Student: The target is mitogen-activated protein kinase kinase kinase 7-like isoform X1, from the nasuta subgroup.

Target sequence: MTKMVGEFYYMAPEIVEVSKYTEKCDVYSFGIILWEVMSRKKPFYNLENKTSYFILNKVIEGLRPDVNDLNDVNGIQNSAQIKMWITNCWDADPEKRPTMHELMTNFTHIV

Starting nanobody, with both chains numbered sequentially: DVQLQASGGGSVQAGGSLRLSCVASQNISDFIILGWYRQVPGSQRERVALILGDNKLYAGSVEGRFTISRDNAKNSIYLQMNNLKPEDSAVYYCRAFGDDDYWGQGTQVTVSS

Computed backbone of the complex, before any changes:
């Protein structure tokens, strides 16, 4: 992960907790980005406190962008598969996240 | 390339105190995570105390007993450890994370009952 300061919204929690980098950290970031694209909203836009400390601490505890923001975007309902895909990408357990290969395979069927 | 030198570990009886130091070879003001982790053999490295911007985050097991601090002029991070318990025995590693992820070599803390 080579993102600069200010990208903490996309940072996988295990980078903070255990310092283990794998490609699963990029899968996490992809899940947050996909949520942002499909919801047309910024991650955590609805929180009063957006400081890096608060967001990172809450993400370690399980906080994620609100999946209800995916239900009705400009009158269009996102598929259950897209919602499942997003939530799998940001699973707290890196081993439960899909591989980047699995994402590419599923993404080409949806796009 | 940043190098981190950890020091200050040692042996102490339960209830005692130690102060860990970590000196960076370069400016530490630009890192998004600065702090201390610990590891016992056979376990995962765990977060102990971090500085995130202007805020501090402690593991629940050390809150109230440990204090993290920084001195930007000396490129240093400190961990004051008070009221030490045998379960605090571990190798303590300092970390500086930003564009890259840097770790110190570790310093052993041993707390005897």
């Amino acid at each position: 992960m080579t993102k600069m300061v200010g990208e903490f919204y996309y940072m996988a929690p295990e980078i903070v907790e255990v310092s283990k980098y794998t490609e699963k950290c990029d899968v996490y970031s992809f899940g947050i980005i996909l949520w942002e694209v499909m919801s047309r909203k910024k991650p955590f836009y609805n929180l009063e406190n957006k400081t890096s400390y608060f967001i990172l601490n809450k993400v370690i505890e399980g906080l994620r962008p609100d999946v209800n923001d995916l239900n009705d975007v400009n009158g269009i309902q996102n598929s259950a598969q897209i919602k499942m895909w997003i939530t799998n990408c940001w699973d707290a357990d890196p081993e439960k996240r899909p591989t980047m290969h699995e994402l590419m395979t599923n993404f080409t069927h949806i796009v | 390339d940043v190098q981190l030198q950890a020091s200050g570990g040692g042996s102490v009886q339960a209830g005692g105190s130690l102060r860990l130091s970590c000196v960076a070879s370069q400016n530490i003001s630009d890192f998004i995570i600065l702090g201390w982790y610990r590891q016992v053999p056979g376990s995962q490295r765990e977060r102990v105390a971090l500085i995130l911007g202007d805020n501090k985050l402690y593991a629940g097991s050390v809150e109230g007993r440990f204090t993290i601090s920084r001195d930007n002029a000396k490129n240093s991070i400190y961990l004051q450890m008070n009221n030490l318990k045998p379960e605090d025995s571990a190798v303590y590693y300092c970390r500086a994370f930003g564009d890259d992820d840097y770790w110190g070599q570790g310093t052993q803390v041993t707390v005897s009952s």

All structures and binding effects here are computed predictions, not experimental findings.

Should I expect the binder swaps I33->L and L57->Y to boost binding?

Tutor: No, expect a decline. These positions lie in the binding loops CDR1 and CDR2. Neither this design nor the start can be placed reliably on the target, so contacts offer no explanation. The start remains the incumbent, our best design so far.

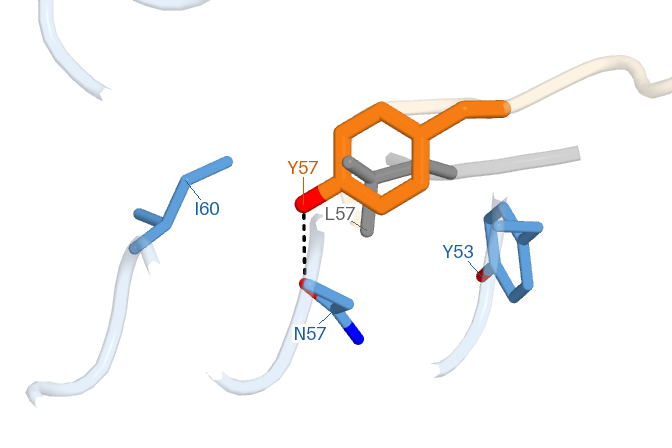
L57->Y near target Y53, N57 and I60, with the old side chain gray, the new one orange and target residues blue. Only one of the repeated predictions is pictured each time, with dashes for its possible hydrogen bonds; the text follows the consensus of the predictions, so the two can differ.

Student: Is D30->K in CDR1 with D101->P in CDR3 a gain or a loss?

Tutor: A predicted loss. The pair removes two negative charges and adds a positive one and a rigid proline, but with the pose still uncertain, the cause is unclear.

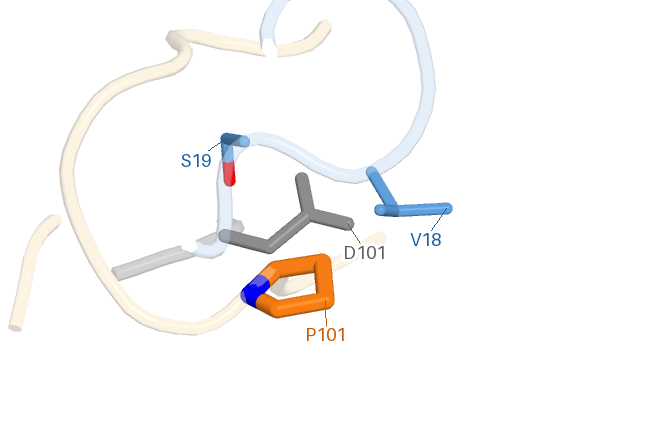
D101->P near target V18 and S19, with the old binder laid onto the new pose.

Student: Give me a call on N55->K with L57->F, both in CDR2: keep, cut, or indifferent?

Tutor: Cut; predicted binding worsens. Again, there is no dependable pose to interpret.

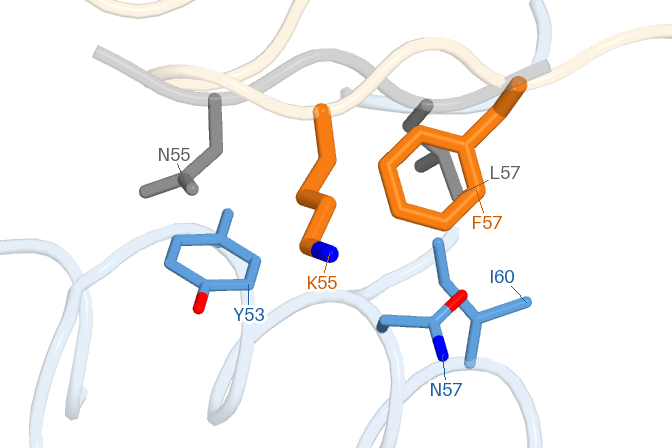
N55->K and L57->F near target Y53, N57 and I60.

Student: Should I expect a boost from L57->R with F97->L in CDR3?

Tutor: Yes, a boost is predicted, and this becomes the incumbent. A credible pose appears, in which binder R57 hydrogen-bonds to target N57 and forms a salt bridge with target E61. Arginine's long, positive side chain plausibly suits this polar stretch of helix. Binder L97 only grazes target M11, and this design alone cannot separate the two swaps.

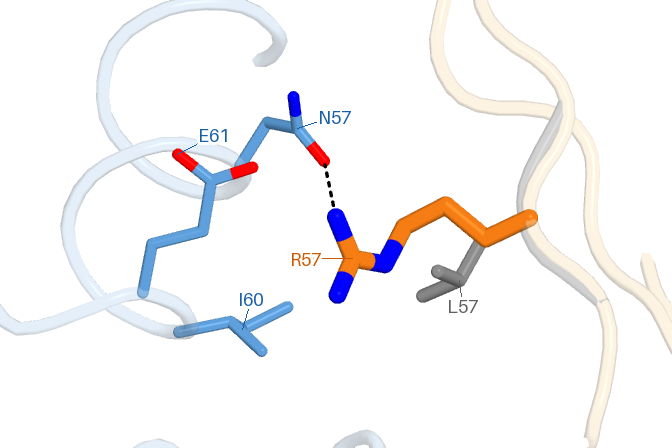
L57->R near target N57, I60 and E61, with the old binder laid onto the new pose.

Student: Is the reversal R57->L a gain or a loss, in your view?

Tutor: A large predicted loss. Leucine can supply neither the hydrogen bond nor the salt bridge, and the pose becomes uncertain again. Since binder L97 is still present, the earlier gain appears to depend on the arginine.

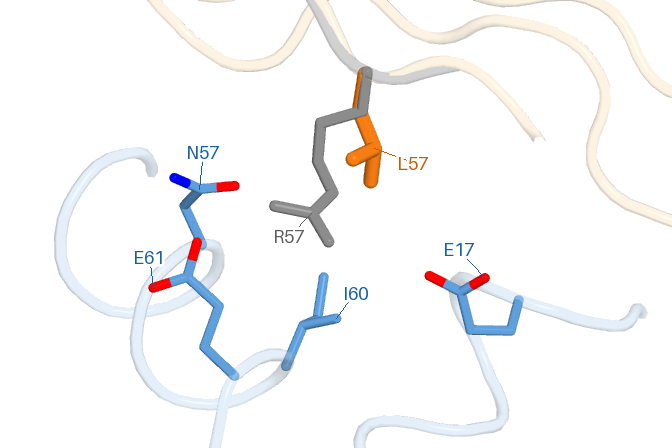
R57->L near target E17, N57, I60 and E61, with the variant laid onto the earlier pose.

Student: Your call on R57->Y: keep, cut, or indifferent?

Tutor: Cut; modelled binding worsens sharply, and no reliable pose remains. Tyrosine can hydrogen-bond, but it has no positive charge for target E61, which may be what matters.

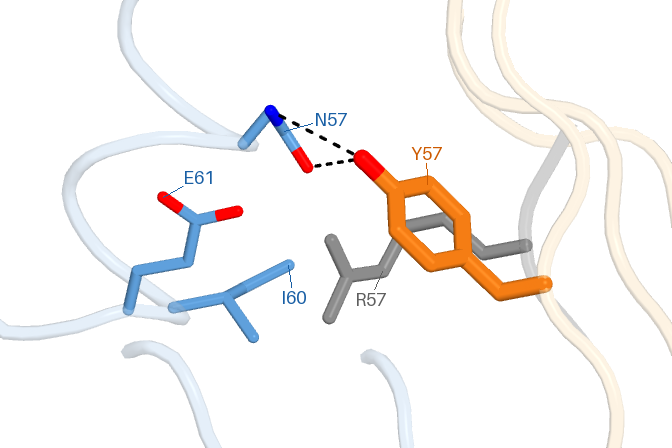
R57->Y near target N57, I60 and E61.

Student: Should I expect I33->L alone to boost binding?

Tutor: No, expect essentially no change. Binder I33 rests against target V16 and L56, while leucine retains only V16. The L56 contact seems dispensable here, and the incumbent stays.

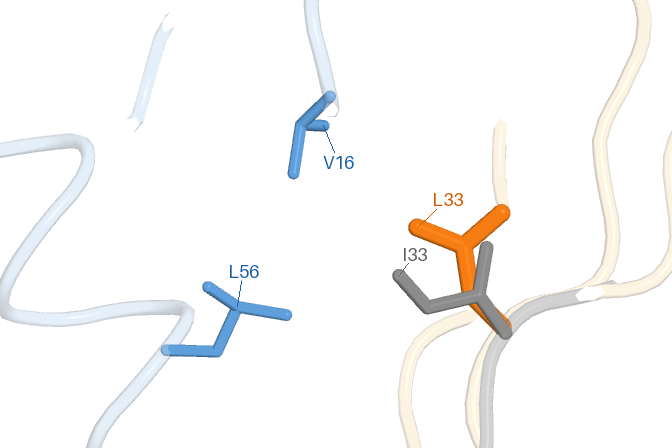
I33->L near target V16 and L56.

Student: Is R57->W with L97->I a gain or a loss?

Tutor: A heavy loss, by prediction. The binder no longer has a clear placement. Tryptophan cannot replace the salt bridge to target E61, a likelier cause than disturbing binder L97's faint touch on target M11, though the swaps come together.

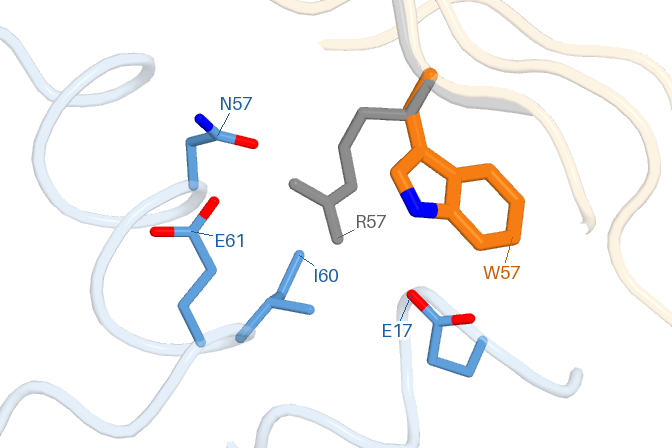
R57->W near target E17, N57, I60 and E61, with the variant laid onto the earlier pose.

Student: Keep, cut, or indifferent on Y102->N in CDR3?

Tutor: Indifferent; computed binding is about flat. Neither residue makes lasting contact with the target, which probably explains it. The incumbent retains Y102.

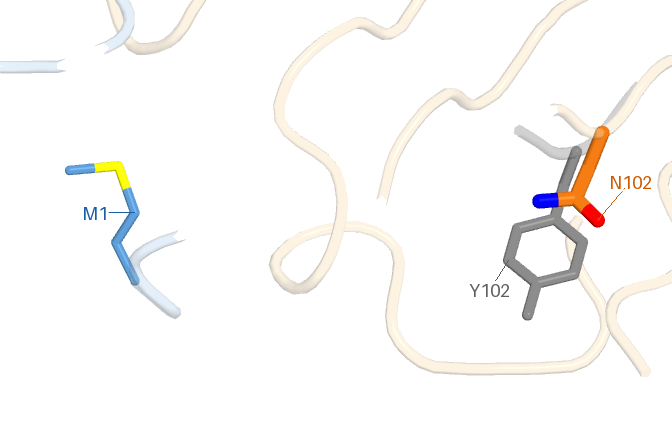
Y102->N with target M1.

Student: Should I expect L52->I with N55->T, both in CDR2, to boost binding?

Tutor: Yes, expect a boost, and both swaps carry forward. Binder I52 lies against target Y53, L56 and N57, as leucine does, and adds a backbone hydrogen bond to that asparagine. Where binder N55 only brushes target N57, T55 packs against it and hydrogen-bonds to it. Binder I32 also gains contact with target L56. The two beta-branched residues may fit the loop more closely to this helix, but neither earns the credit alone.

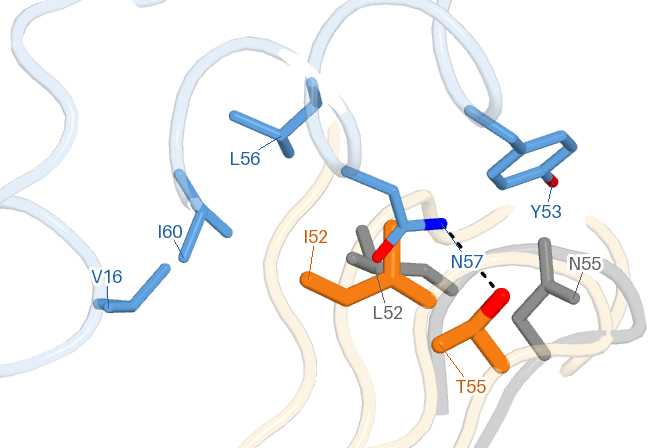
L52->I and N55->T near target V16, Y53, L56, N57 and I60.

Student: Would you call R57->M a gain or a loss?

Tutor: A large predicted loss. In the incumbent, R57 hydrogen-bonds to both the backbone and side chain of target N57, leans on target I60 and pairs with target E61. Methionine is long and flexible but uncharged, and gives no trustworthy pose. Reach alone seems insufficient.

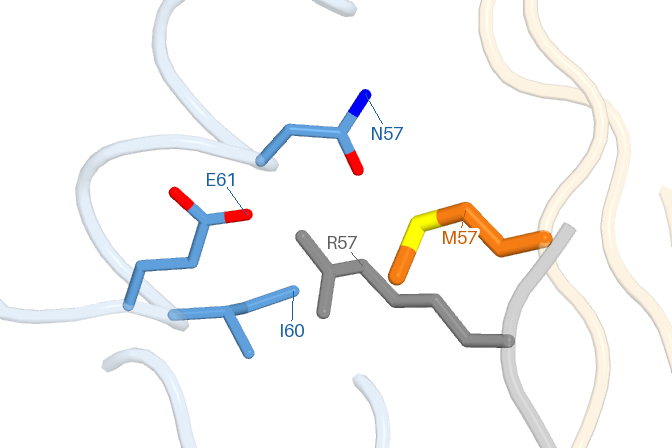
R57->M near target N57, I60 and E61.

Student: Give me a call on I32->L in CDR1 with I52->L.

Tutor: Cut; predicted binding worsens. Both leucines preserve their packing partners: target F8, S52, Y53 and L56 for binder position 32, and target Y53, L56 and N57 for position 52. However, target N57 loses its hydrogen bonds with binder positions 52 and 55, and binder R57 leaves target I60. A new contact between binder R45 and target S19 apparently fails to compensate. Side-chain branching may matter at either swapped position.

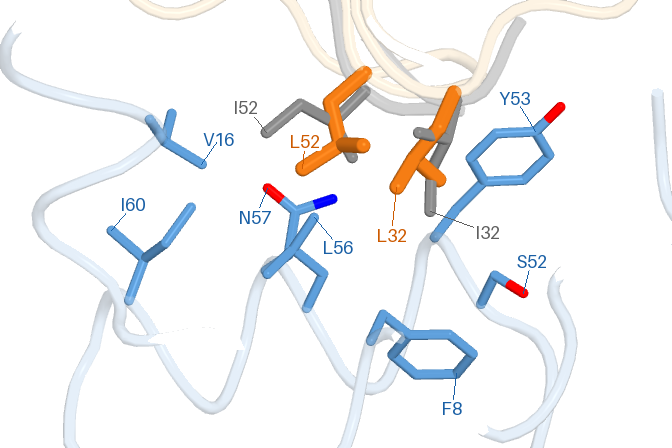
I32->L and I52->L near target F8, V16, S52, Y53, L56, N57 and I60.

Student: Should I expect I33->V to boost binding?

Tutor: Yes, a boost is predicted, and V33 joins the incumbent. Just before this swap, binder I33 contacts target L56; valine instead meets target V16. Leucine also meets V16 in an earlier design without helping, so valine's smaller size may count for more than that contact.

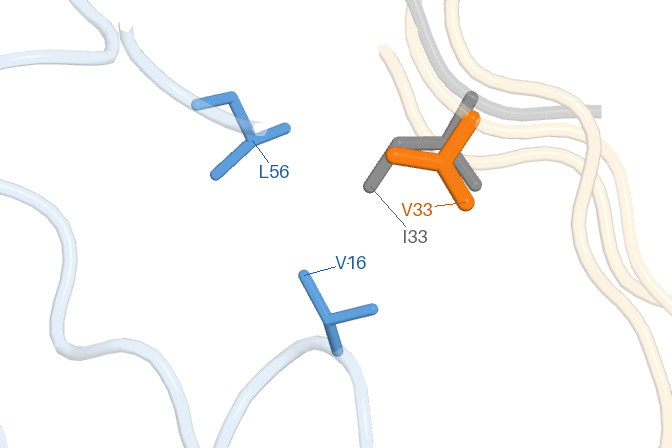
I33->V near target V16 and L56.

Student: Is F31->Y in CDR1 with D101->Y a gain or a loss?

Tutor: A steep computed loss. Binder F31 only skims target Y53, and Y31 gains a hydrogen bond to target K3, while binder L97 picks up target V16. But binder D101's hydrogen bond to target Y21 disappears, and Y101 finds no stable partner. Binder I32 also loses target F8, and binder R57 loses target I60. Those losses presumably outweigh the gains, and either swap could be responsible.

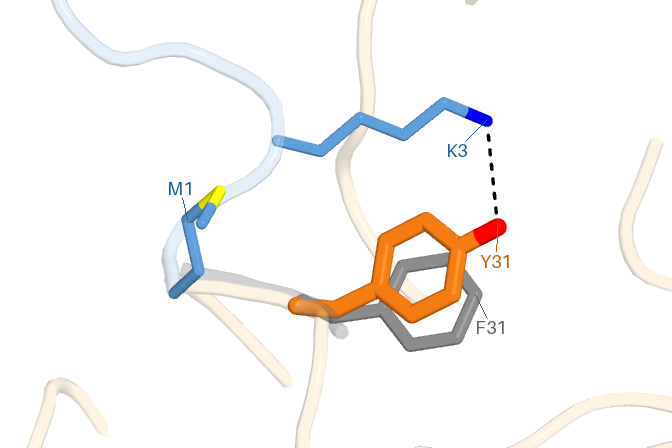
F31->Y near target M1 and K3.

Student: Keep, cut, or indifferent on S29->E in CDR1?

Tutor: Indifferent; modelled binding hardly moves, so S29 stays. The serine lightly touches target M1 and Y53, whereas glutamate has no consistent contact. A hydrogen bond appears between the backbones of binder R47 and target E17, without evident benefit.

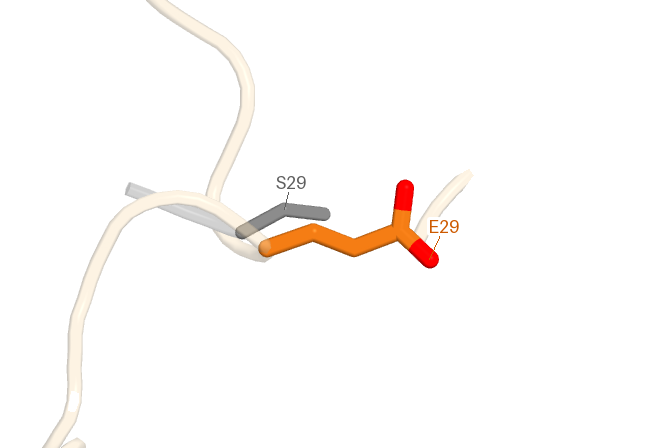
S29->E, with no target residue close enough to draw.

Student: Should I expect a boost from D99->T in CDR3?

Tutor: Yes, expect a boost; this is the new incumbent. Binder D99 rests on target K3 but puts its negative charge near target E7. Neutral threonine hydrogen-bonds to E7 instead, probably turning a repulsion into an attraction. The gain comes even though binder V33 loses contact with target V16.

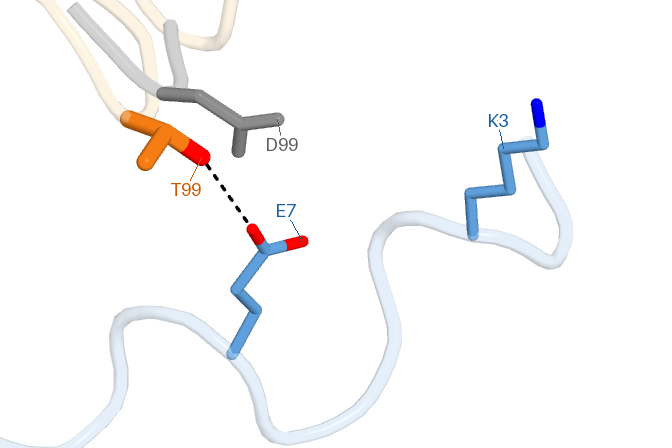
D99->T near target K3 and E7.

Student: Is I28->V with S29->E, both in CDR1, a gain or a loss?

Tutor: Seemingly neither; the prediction is a wash, and the incumbent stands. Neither residue at binder position 28 engages the target steadily. At 29, a backbone hydrogen bond to target Y53, present in this incumbent, gives way to glancing contacts with target M4 and Y53, suggesting that the bond contributes little.

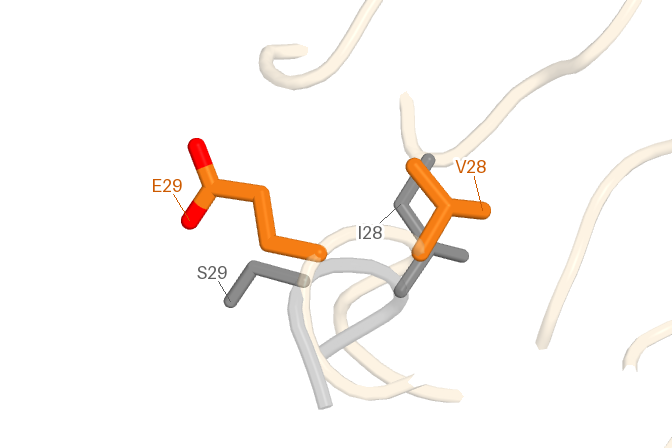
I28->V and S29->E, with no target residue close enough to draw.

Student: Which design is best overall?

Tutor: The one carrying I33->V, L52->I, N55->T, L57->R, F97->L and D99->T. It is predicted to bind far better than the start, with moderate confidence in its interface.

Final sequence: DVQLQASGGGSVQAGGSLRLSCVASQNISDFIVLGWYRQVPGSQRERVALIIGDTKRYAGSVEGRFTISRDNAKNSIYLQMNNLKPEDSAVYYCRALGTDDYWGQGTQVTVSS

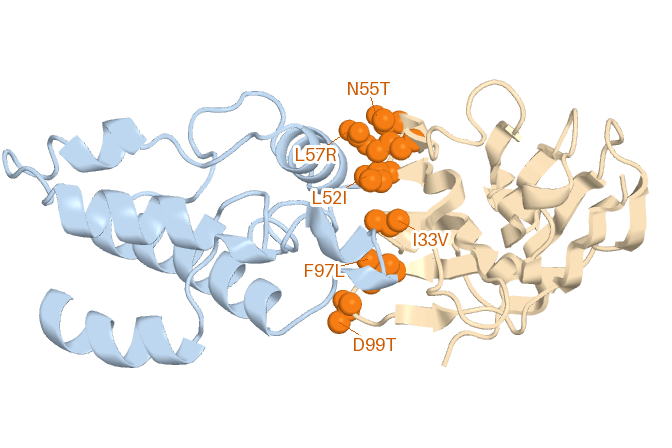
The final complex, with the target pale blue, the binder pale orange and side chains that differ from the start as orange spheres.

Student: What does this target want from a binder?

Tutor: Most clearly, the predictions favor arginine at binder position 57, reaching target N57, I60 and E61. Along the same helix, they favor binder I52 and T55 as a pair, combining packing with hydrogen bonds to target N57. Binder I32 supplies a hydrophobic side chain for target M4, F8, S52, Y53 and L56. A small valine is preferred at binder position 33, and a neutral hydrogen-bonding threonine at 99, beside target E7.

Other modelled contacts are never varied: binder Y37 and L50 on target V16, binder R47's salt bridge with target E17, and binder R95's hydrogen bond to the backbone of target I15.

The predictions argue against uncharged hydrophobic or aromatic residues at binder position 57, a negative charge at 99, and leucines at 32 and 52 together. Keeping binder D101 looks prudent, though it only changes alongside other swaps, while the swaps tried at 28, 29 and 102 make little difference.